# Mutations at the interface between a nanobody and an aldehyde-activating protein

## The starting design

The starting design was a 118-residue nanobody (VHH) directed at an aldehyde-activating protein from a Gammaproteobacteria bacterium. All structures and outcomes described here came from computational prediction, and none was measured.

Target sequence, possibly a single domain: MTKGTGGCRCGSIRYGCASDPSMVSFFYCRDCQKASGGPFCNYAVVPVAAVTIIKGQTQSYVVEAASGNTVRREFWGECGSQLFASNKNVFVLAVGSLDDAYGICLTIAIWLDSALPWAPIPDDVDHFRQNPPITLGT

Starting nanobody: QVQLVESGGGLVQAGGSLRLSCAASGSFSIIINMGWYRQAPGKQRDFLAVIIIDGDTLYADSVKGRFTISRDNAKNTAYLQMNSLKVEDTAVYYCAAKDLPEYHKTYWGQGTQVTVSS

Modelled complex:
């Protein structure tokens, strides 16, 4: 049974995901704004164990937030697609990198304290000014 | 730190079966997934199957229904049962694994040859 698949814009990087997301978010933090080039990032939280590279090898960079937390962002440099982000507690897929995101249901909007005043914020999801308390699976 | 050793490869007639094993050893915390890939001469390495620590699996479409991945967590060993083998399954088969503290890194075995004759 195929679960989910995705990849970069040009097809050089392909991945599979064996689990459904536990959470799907819009992240309005400033780092997400700069990483995406938009008013937020759209991420699906999955266990890192569930994600497998089928084709290619991502490029990555690591940044340290003011809090001291480390964030790794994975992408493909030839086409610019963002694919994954992670820290010590969480691993996420960029929802836009999924082949079929039709069934994705947004659950949460996070870091609204940093949202641009004109950015759209969906009403029918949980709202947090900063990070929610997150308990991740395996 | 993680060392992977594949075994069980060899020569088999088309329509036959083989079972590959991959044992993880060395210094690691928790092997969070184990998977199988293959590479035929002159081709890119192809994904076949992966099993994660909770037992969930993912298969490439080309092998779905013919190949079955399983793992024995106590032995840190993954298995690939290959049935209904075809000549196009001829390749070097590689095991891959991730250790939780180094989740961004994939460890690879050295490979085992599988040859399917007609």
């Amino acid at each position: 049974m195929t679960k989910g698949t995705g990849g970069c814009r040009c097809g050089s990087i392909r991945y599979g995901c064996a689990s459904d997301p536990s959470m799907v978010s819009f992240f309005y933090c400033r780092d997400c704004q700069k990483a995406s080039g938009g008013p937020f990032c759209n991420y699906a939280v999955v266990p890192v164990a569930a994600v497998t590279i089928i084709k290619g090898q991502t490029q990555s960079y690591v940044v340290e937030a003011a809090s001291g937390n480390t964030v790794r962002r994975e992408f493909w440099g030839e086409c610019g697609s963002q694919l994954f982000a992670s820290n010590k507690n969480v691993f996420v897929l960029a929802v836009g990198s999924l082949d079929d995101a039709y069934g994705i249901c947004l659950t949460i909007a996070i870091w609204l304290d940093s949202a641009l005043p004109w950015a759209p914020i969906p009403d029918d999801v949980d709202h947090f000014r900063q990070n929610p308390p997150i308990t991740l699976g395996t | 730190q993680v060392q992977l050793v594949e075994s069980g490869g060899g020569l088999v007639q088309a329509g036959g079966s083989l079972r590959l094993s991959c044992a993880a050893s060395g210094s690691f915390s928790i092997i969070i997934n184990m998977g199988w890939y293959r590479q035929a001469p002159g081709k890119q390495r192809d994904f076949l199957a992966v099993i994660i620590i909770d037992g969930d699996t993912l298969y490439a479409d080309s092998v779905k229904g013919r190949f079955t991945i399983s793992r024995d967590n106590a032995k840190n060993t993954a298995y690939l049962q290959m049935n209904s083998l075809k000549v196009e399954d001829t390749a070097v088969y590689y095991c891959a694994a991730k250790d939780l503290p180094e989740y961004h890194k994939t460890y690879w075995g050295q490979g085992t040859q599988v040859t399917v004759s007609s």

Residues are numbered sequentially along each chain, without an antibody numbering scheme. The nanobody sat across a short target helix, Val48 to Ala50, and the strand following it. In CDR1, Ile32 packed against target Ala49 and Asn33 hydrogen-bonded to that residue's backbone. Framework Tyr37 bonded to the backbone of target Ile53, while Phe47 lay against target Thr52 and Ile54.

In CDR2, Val50 touched target Thr52, Ile52 covered target Ala49 and Ala50, and Leu58 rested on target Gly16. In CDR3, Tyr103 met target Val48 and Ser86, and His104 leaned on target Arg72. Each candidate was built from the current lead, initially this design, and compared with it. All mutations were in the nanobody.

## The loops around the target helix

The first candidate carried Ile32Gln + Thr57Tyr. Ile32 had packed against target Ala49, while Thr57 only grazed target Lys3 and Ala18. Predicted binding was reduced, and the model could not place the nanobody reliably. A polar amide may be a poor partner for alanine's methyl group, but the two mutations could not be separated.

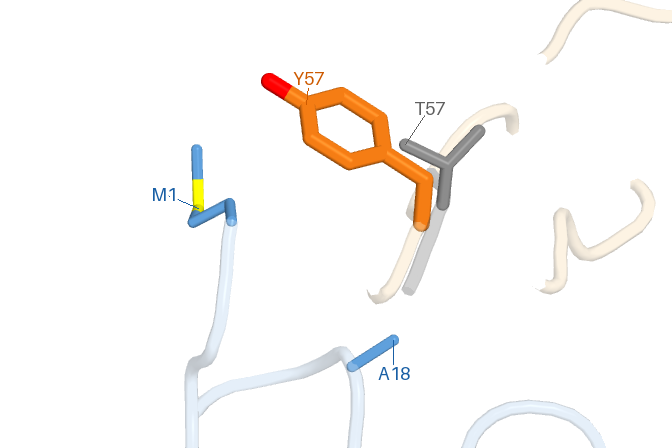
Thr57Tyr near target Met1 and Ala18, with the old side chain in gray, the new one in orange and target residues in blue. Dashes in these pictures mark polar contacts in a single prediction; a bond that most other predictions lack is treated as absent in the text.

Tyr103Phe removed the hydroxyl from a residue that packed against target Val48 and Ser86 and hydrogen-bonded to the latter. This candidate was predicted to bind worse, with no dependable pose. Because the ring remained, the loss suggested that the hydroxyl's hydrogen bonding mattered.

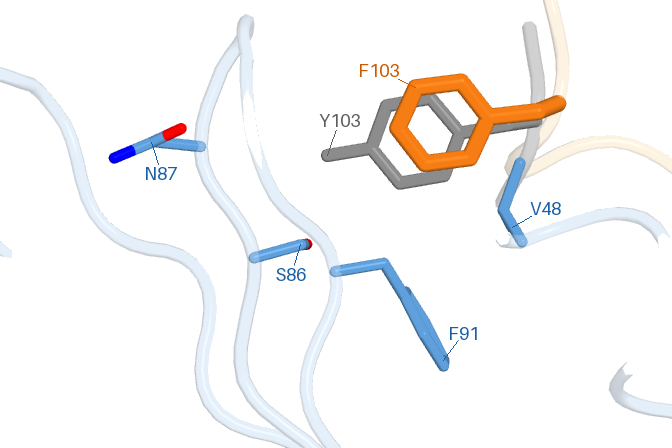
Tyr103Phe with target Val48, Ser86, Asn87 and Phe91.

Asn33Asp changed the residue bonded to the backbone of target Ala49. Predicted affinity fell, and the binding position became uncertain. Aspartate is similar in shape to asparagine but is negatively charged and cannot normally donate a side-chain hydrogen bond, so it would be poorly suited to facing a backbone carbonyl.

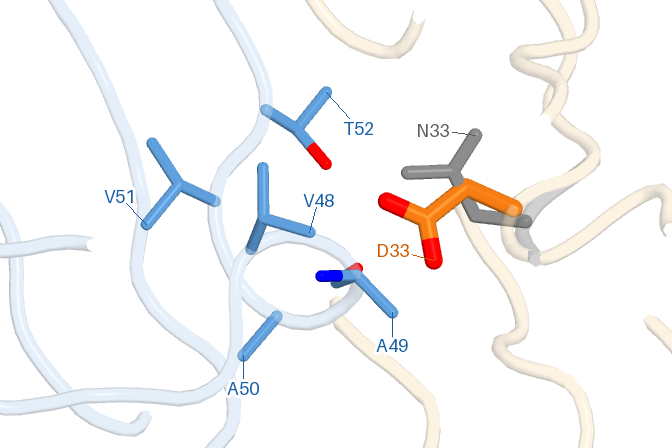
Asn33Asp, laid onto the earlier design's pose, with target Val48 through Thr52.

Asn33Asp + Tyr59Gly combined that mutation with removal of a ring that had no consistent target contact. Predicted binding was reduced relative to the lead, and no clear pose emerged. Asn33Asp had done the same alone, so little could be learned about the glycine.

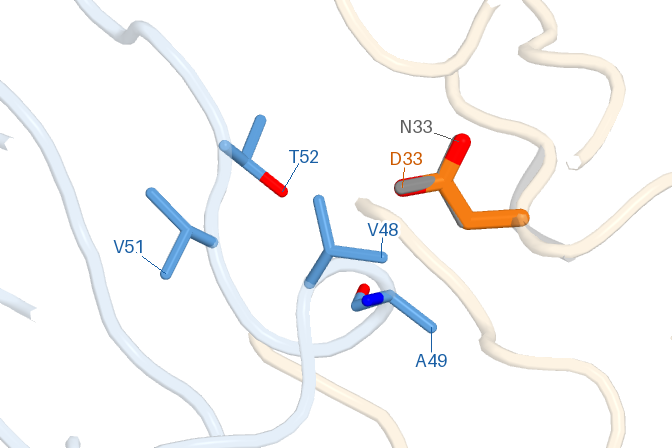
Asn33Asp, overlaid on the earlier pose, with target Val48, Ala49, Val51 and Thr52.

Ile32Phe + His104Gln altered the contacts with target Ala49 and Arg72, respectively. The pair was predicted to bind worse and could not be positioned with confidence. Phenylalanine may have crowded the helix, or glutamine may have lacked the flat ring that histidine offered to arginine.

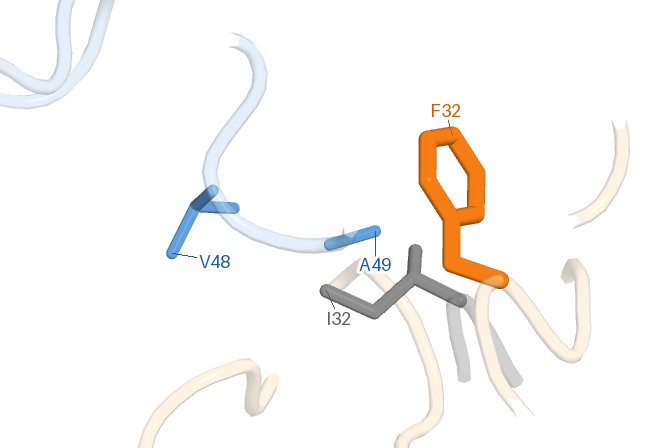
Ile32Phe beside target Val48 and Ala49.

Ile32Leu + Leu58Phe replaced the side chains resting on target Ala49 and Gly16. Predicted affinity fell, leaving no trustworthy contacts to examine. Both positions stayed hydrophobic, which suggested that shape mattered at one or both.

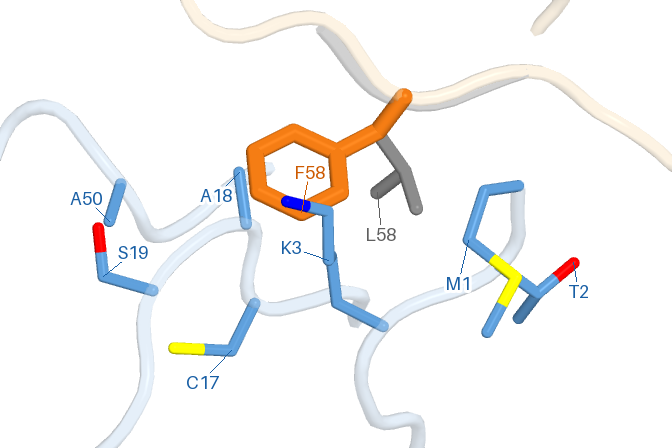
Leu58Phe, placed on the earlier pose, near target Lys3, Cys17, Ala18 and Ala50.

In Asn33Tyr + Leu58Ile, the original residues had supplied the backbone bond to target Ala49 and the packing against target Gly16. Predicted binding was reduced, and the pose was unresolved. A long aromatic side chain would be unlikely to reproduce asparagine's short-range bond, although the altered branching at position 58 could also have contributed.

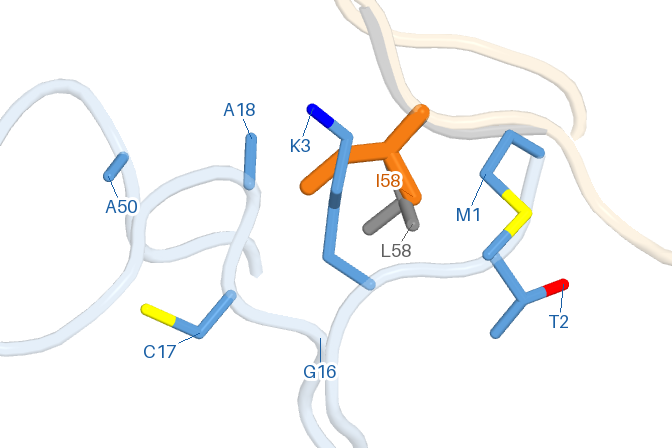
Leu58Ile, superimposed on the earlier pose, near target Gly16, Cys17, Ala18 and Ala50.

Ile32Met changed only the side chain lying on target Ala49. The candidate was predicted to bind worse and had no well-defined placement. Methionine is hydrophobic but flexible and unbranched, so isoleucine's compact, stiffer shape may have suited the helix surface better.

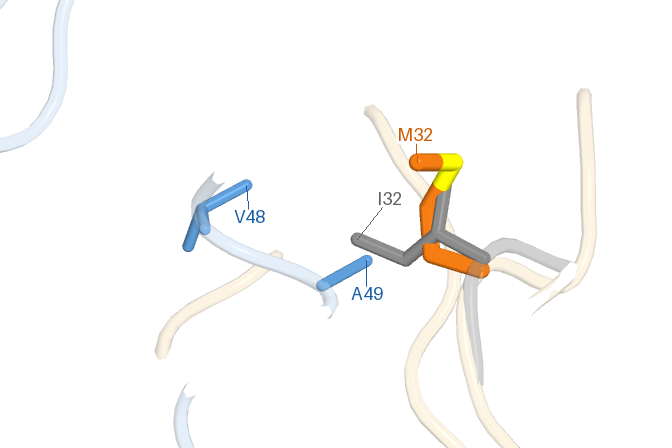
Ile32Met beside target Val48 and Ala49.

Ile52Val + Leu100Tyr shortened the residue covering target Ala49 and Ala50 and enlarged one that just brushed target Val48. Predicted affinity fell, with no reliable arrangement of the complex. Valine may have left a gap over the alanines, but an effect of the tyrosine could not be excluded.

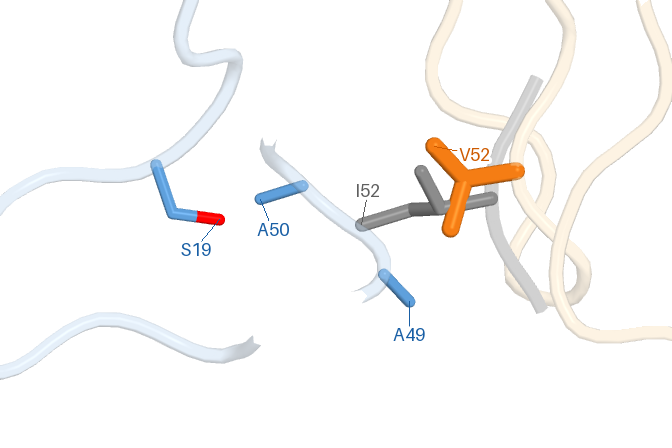
Ile52Val with target Ser19, Ala49 and Ala50.

Tyr103Ala removed both the ring and the hydroxyl that engaged target Val48 and Ser86. Predicted binding was reduced, and the model did not settle on a pose. Together with Tyr103Phe, this suggested that the site favored a hydrogen-bonding group held at the end of a ring.

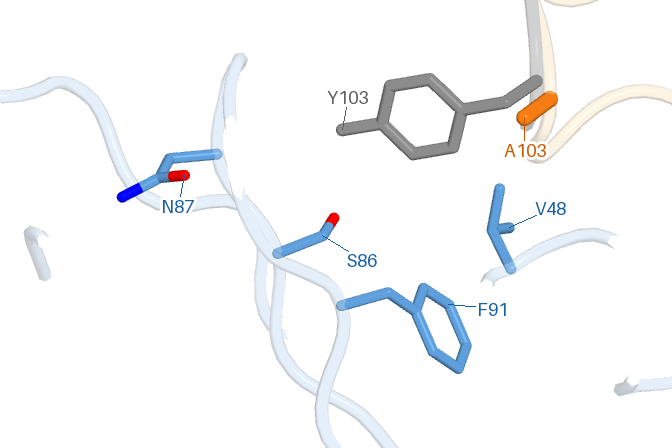
Tyr103Ala with target Val48, Ser86, Asn87 and Phe91.

## CDR2 and the target strands

Thr57Trp + Tyr59Gln changed one residue that grazed target Lys3 and Ala18 and another with no consistent contact. Predicted binding was improved, and this candidate became the current lead. Trp57 packed against target Met1, while Gln59 made no lasting contact. An indole against methionine is a plausible source of the gain, but neither mutation was tested alone.

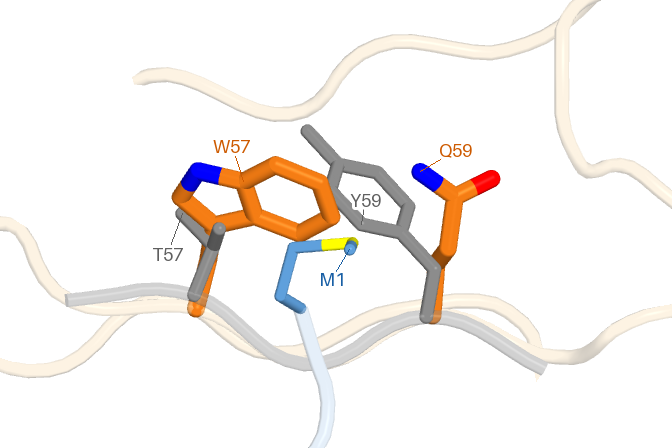
Thr57Trp + Tyr59Gln with target Met1.

Val50Phe enlarged a nanobody side chain that had reached only target Thr52. Predicted affinity rose sharply, and the mutation was carried forward. Phe50 kept that contact and also packed against target Gly16, Ala18, Ala50 and Val51. Nearby, nanobody Asp56 gained packing on target Ala18, and Leu58 gained target Gly4 while losing Cys17. Glycine and alanine leave room on a protein surface, and the ring probably filled a hollow that valine could not span.

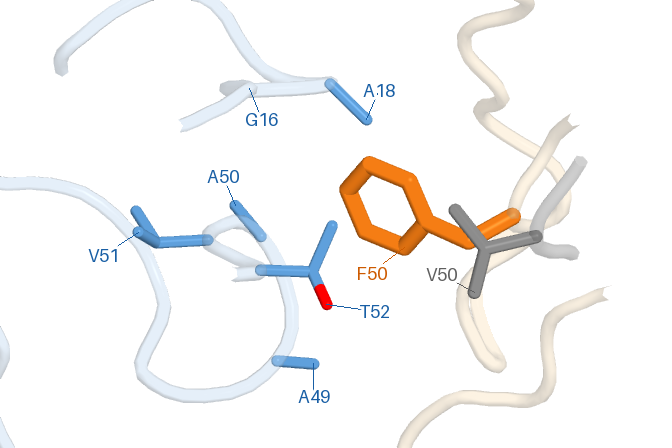
Val50Phe with target Gly16, Ala18 and Ala49 through Thr52.

Phe50Tyr added a hydroxyl to the ring lying against target Gly16, Ala18, Ala50, Val51 and Thr52. It was predicted to bind worse than the current lead. Tyr50 hydrogen-bonded to the backbone of target Gly16, Cys17, Ala18 and Ala50, and kept the packing except at Val51. The contacts alone did not explain the decline, though the new bonds may not have repaid the cost of burying a polar group.

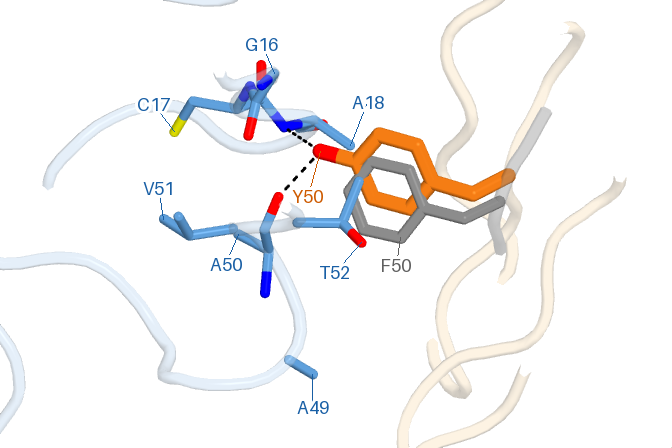
Phe50Tyr with target Gly16 through Ala18 and Ala49 through Thr52.

Phe50Glu put a carboxylate in place of the ring that bridged target Gly16 and Ala18 to Ala50, Val51 and Thr52. Predicted binding was greatly reduced, and no credible pose remained. The mutation probably both sacrificed the packing and pushed a charge into a largely nonpolar hollow.

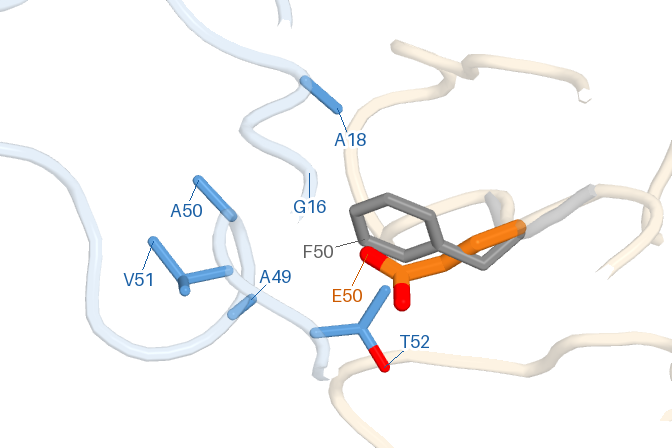
Phe50Glu, laid onto the earlier pose, with target Gly16, Ala18 and Ala49 through Thr52.

Phe50Ile exchanged the same broadly packed ring for a branched aliphatic side chain. Predicted affinity fell. Ile50 touched only target Thr52, as valine had, suggesting that hydrophobicity was insufficient without the ring's reach.

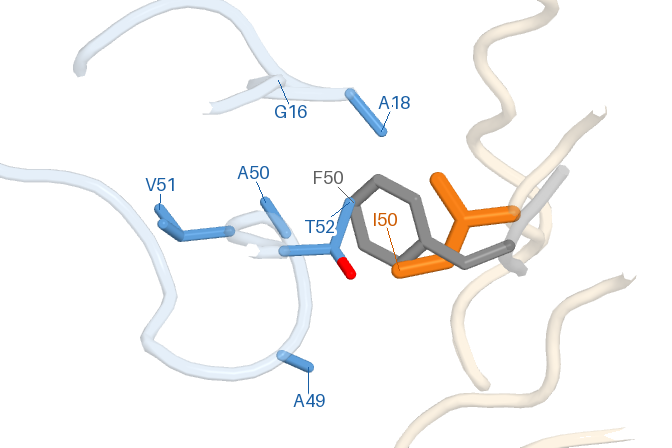
Phe50Ile with target Gly16, Ala18 and Ala49 through Thr52.

Ile32Trp + Phe50Leu altered both the contact with target Ala49 and the ring in the hollow. This candidate was predicted to bind much worse, and its placement was uncertain. Tryptophan may have crowded the helix while leucine underfilled the hollow, but their shares of the loss were unknown.

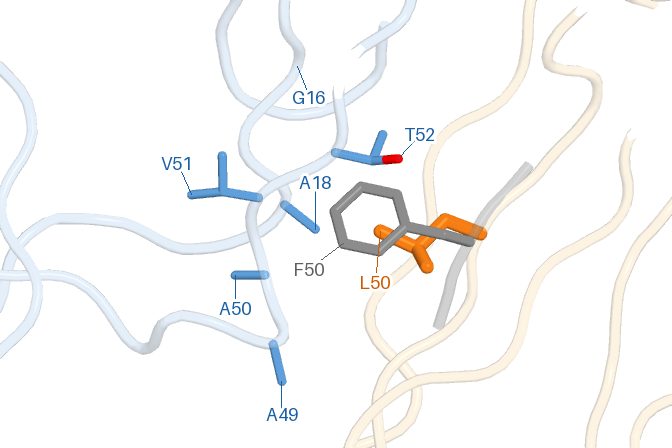
Phe50Leu with target Gly16, Ala18 and Ala49 through Thr52.

## CDR3 and the neighboring target loop

Leu100Arg + Pro101Ala changed two residues with no persistent target contact in the current lead. Predicted binding was improved, and both mutations were kept. Arg100 only brushed target Lys88 and Asn89, Ala101 made no stable contact, and nanobody Ile32 gained packing on target Val48. These changes did not clearly explain the gain, and a nearby lysine offered arginine no charge attraction. Replacing proline may have let the loop settle differently, but neither mutation was isolated.

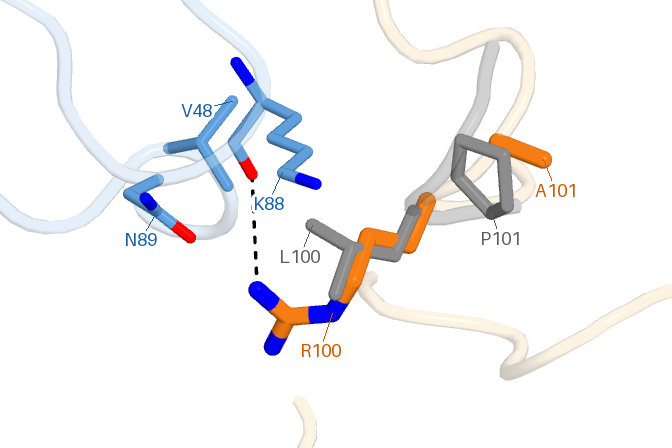
Leu100Arg + Pro101Ala with target Val48, Lys88 and Asn89.

## The resulting interface

The best design carried Val50Phe + Thr57Trp + Tyr59Gln + Leu100Arg + Pro101Ala. It was predicted to bind far better than the starting design, with a confidently modelled interface.

Final nanobody: QVQLVESGGGLVQAGGSLRLSCAASGSFSIIINMGWYRQAPGKQRDFLAFIIIDGDWLQADSVKGRFTISRDNAKNTAYLQMNSLKVEDTAVYYCAAKDRAEYHKTYWGQGTQVTVSS

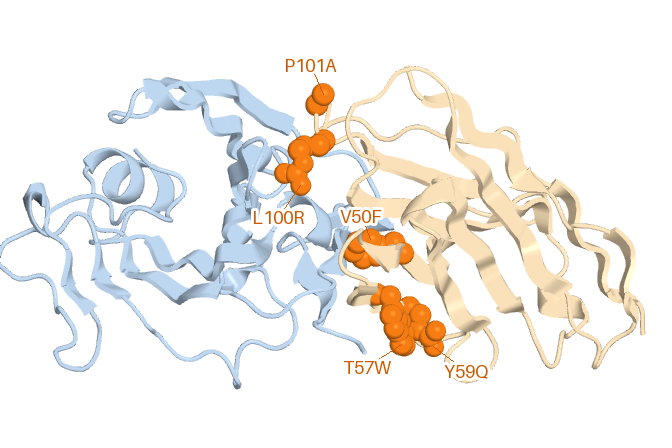
The final complex, with the target in pale blue, the nanobody in pale orange and side chains that differ from the start as orange spheres.

The predictions favored a nonpolar aromatic ring at nanobody position 50, spanning target Gly16 to Ala18 and Ala50 to Thr52. Phenylalanine there gave the clearest gain, whereas smaller aliphatic residues, an added hydroxyl and especially a negative charge were disfavored.

At the target helix, they favored compact, branched Ile32 against Val48 and Ala49, and the neutral amide of Asn33 at the Ala49 backbone. They also favored keeping the ring and hydroxyl of Tyr103, which in the final model packed against target Val48, Ser86, Asn87, Lys88 and Phe91 and hydrogen-bonded to Ser86.

Nanobody Ile52, Leu58 and His104 completed the packing, but were changed only in pairs, so the case for keeping them was weaker. Tyr37, Phe47 and Asp56 made contacts but were never varied. Positions 57, 59, 100 and 101 lay outside the main final interface, and their mutations were supported only as pairs. Overall, the predictions favored filling the hollow beside target Gly16 and Ala18 while leaving the existing helix contacts and hydrogen bonds intact.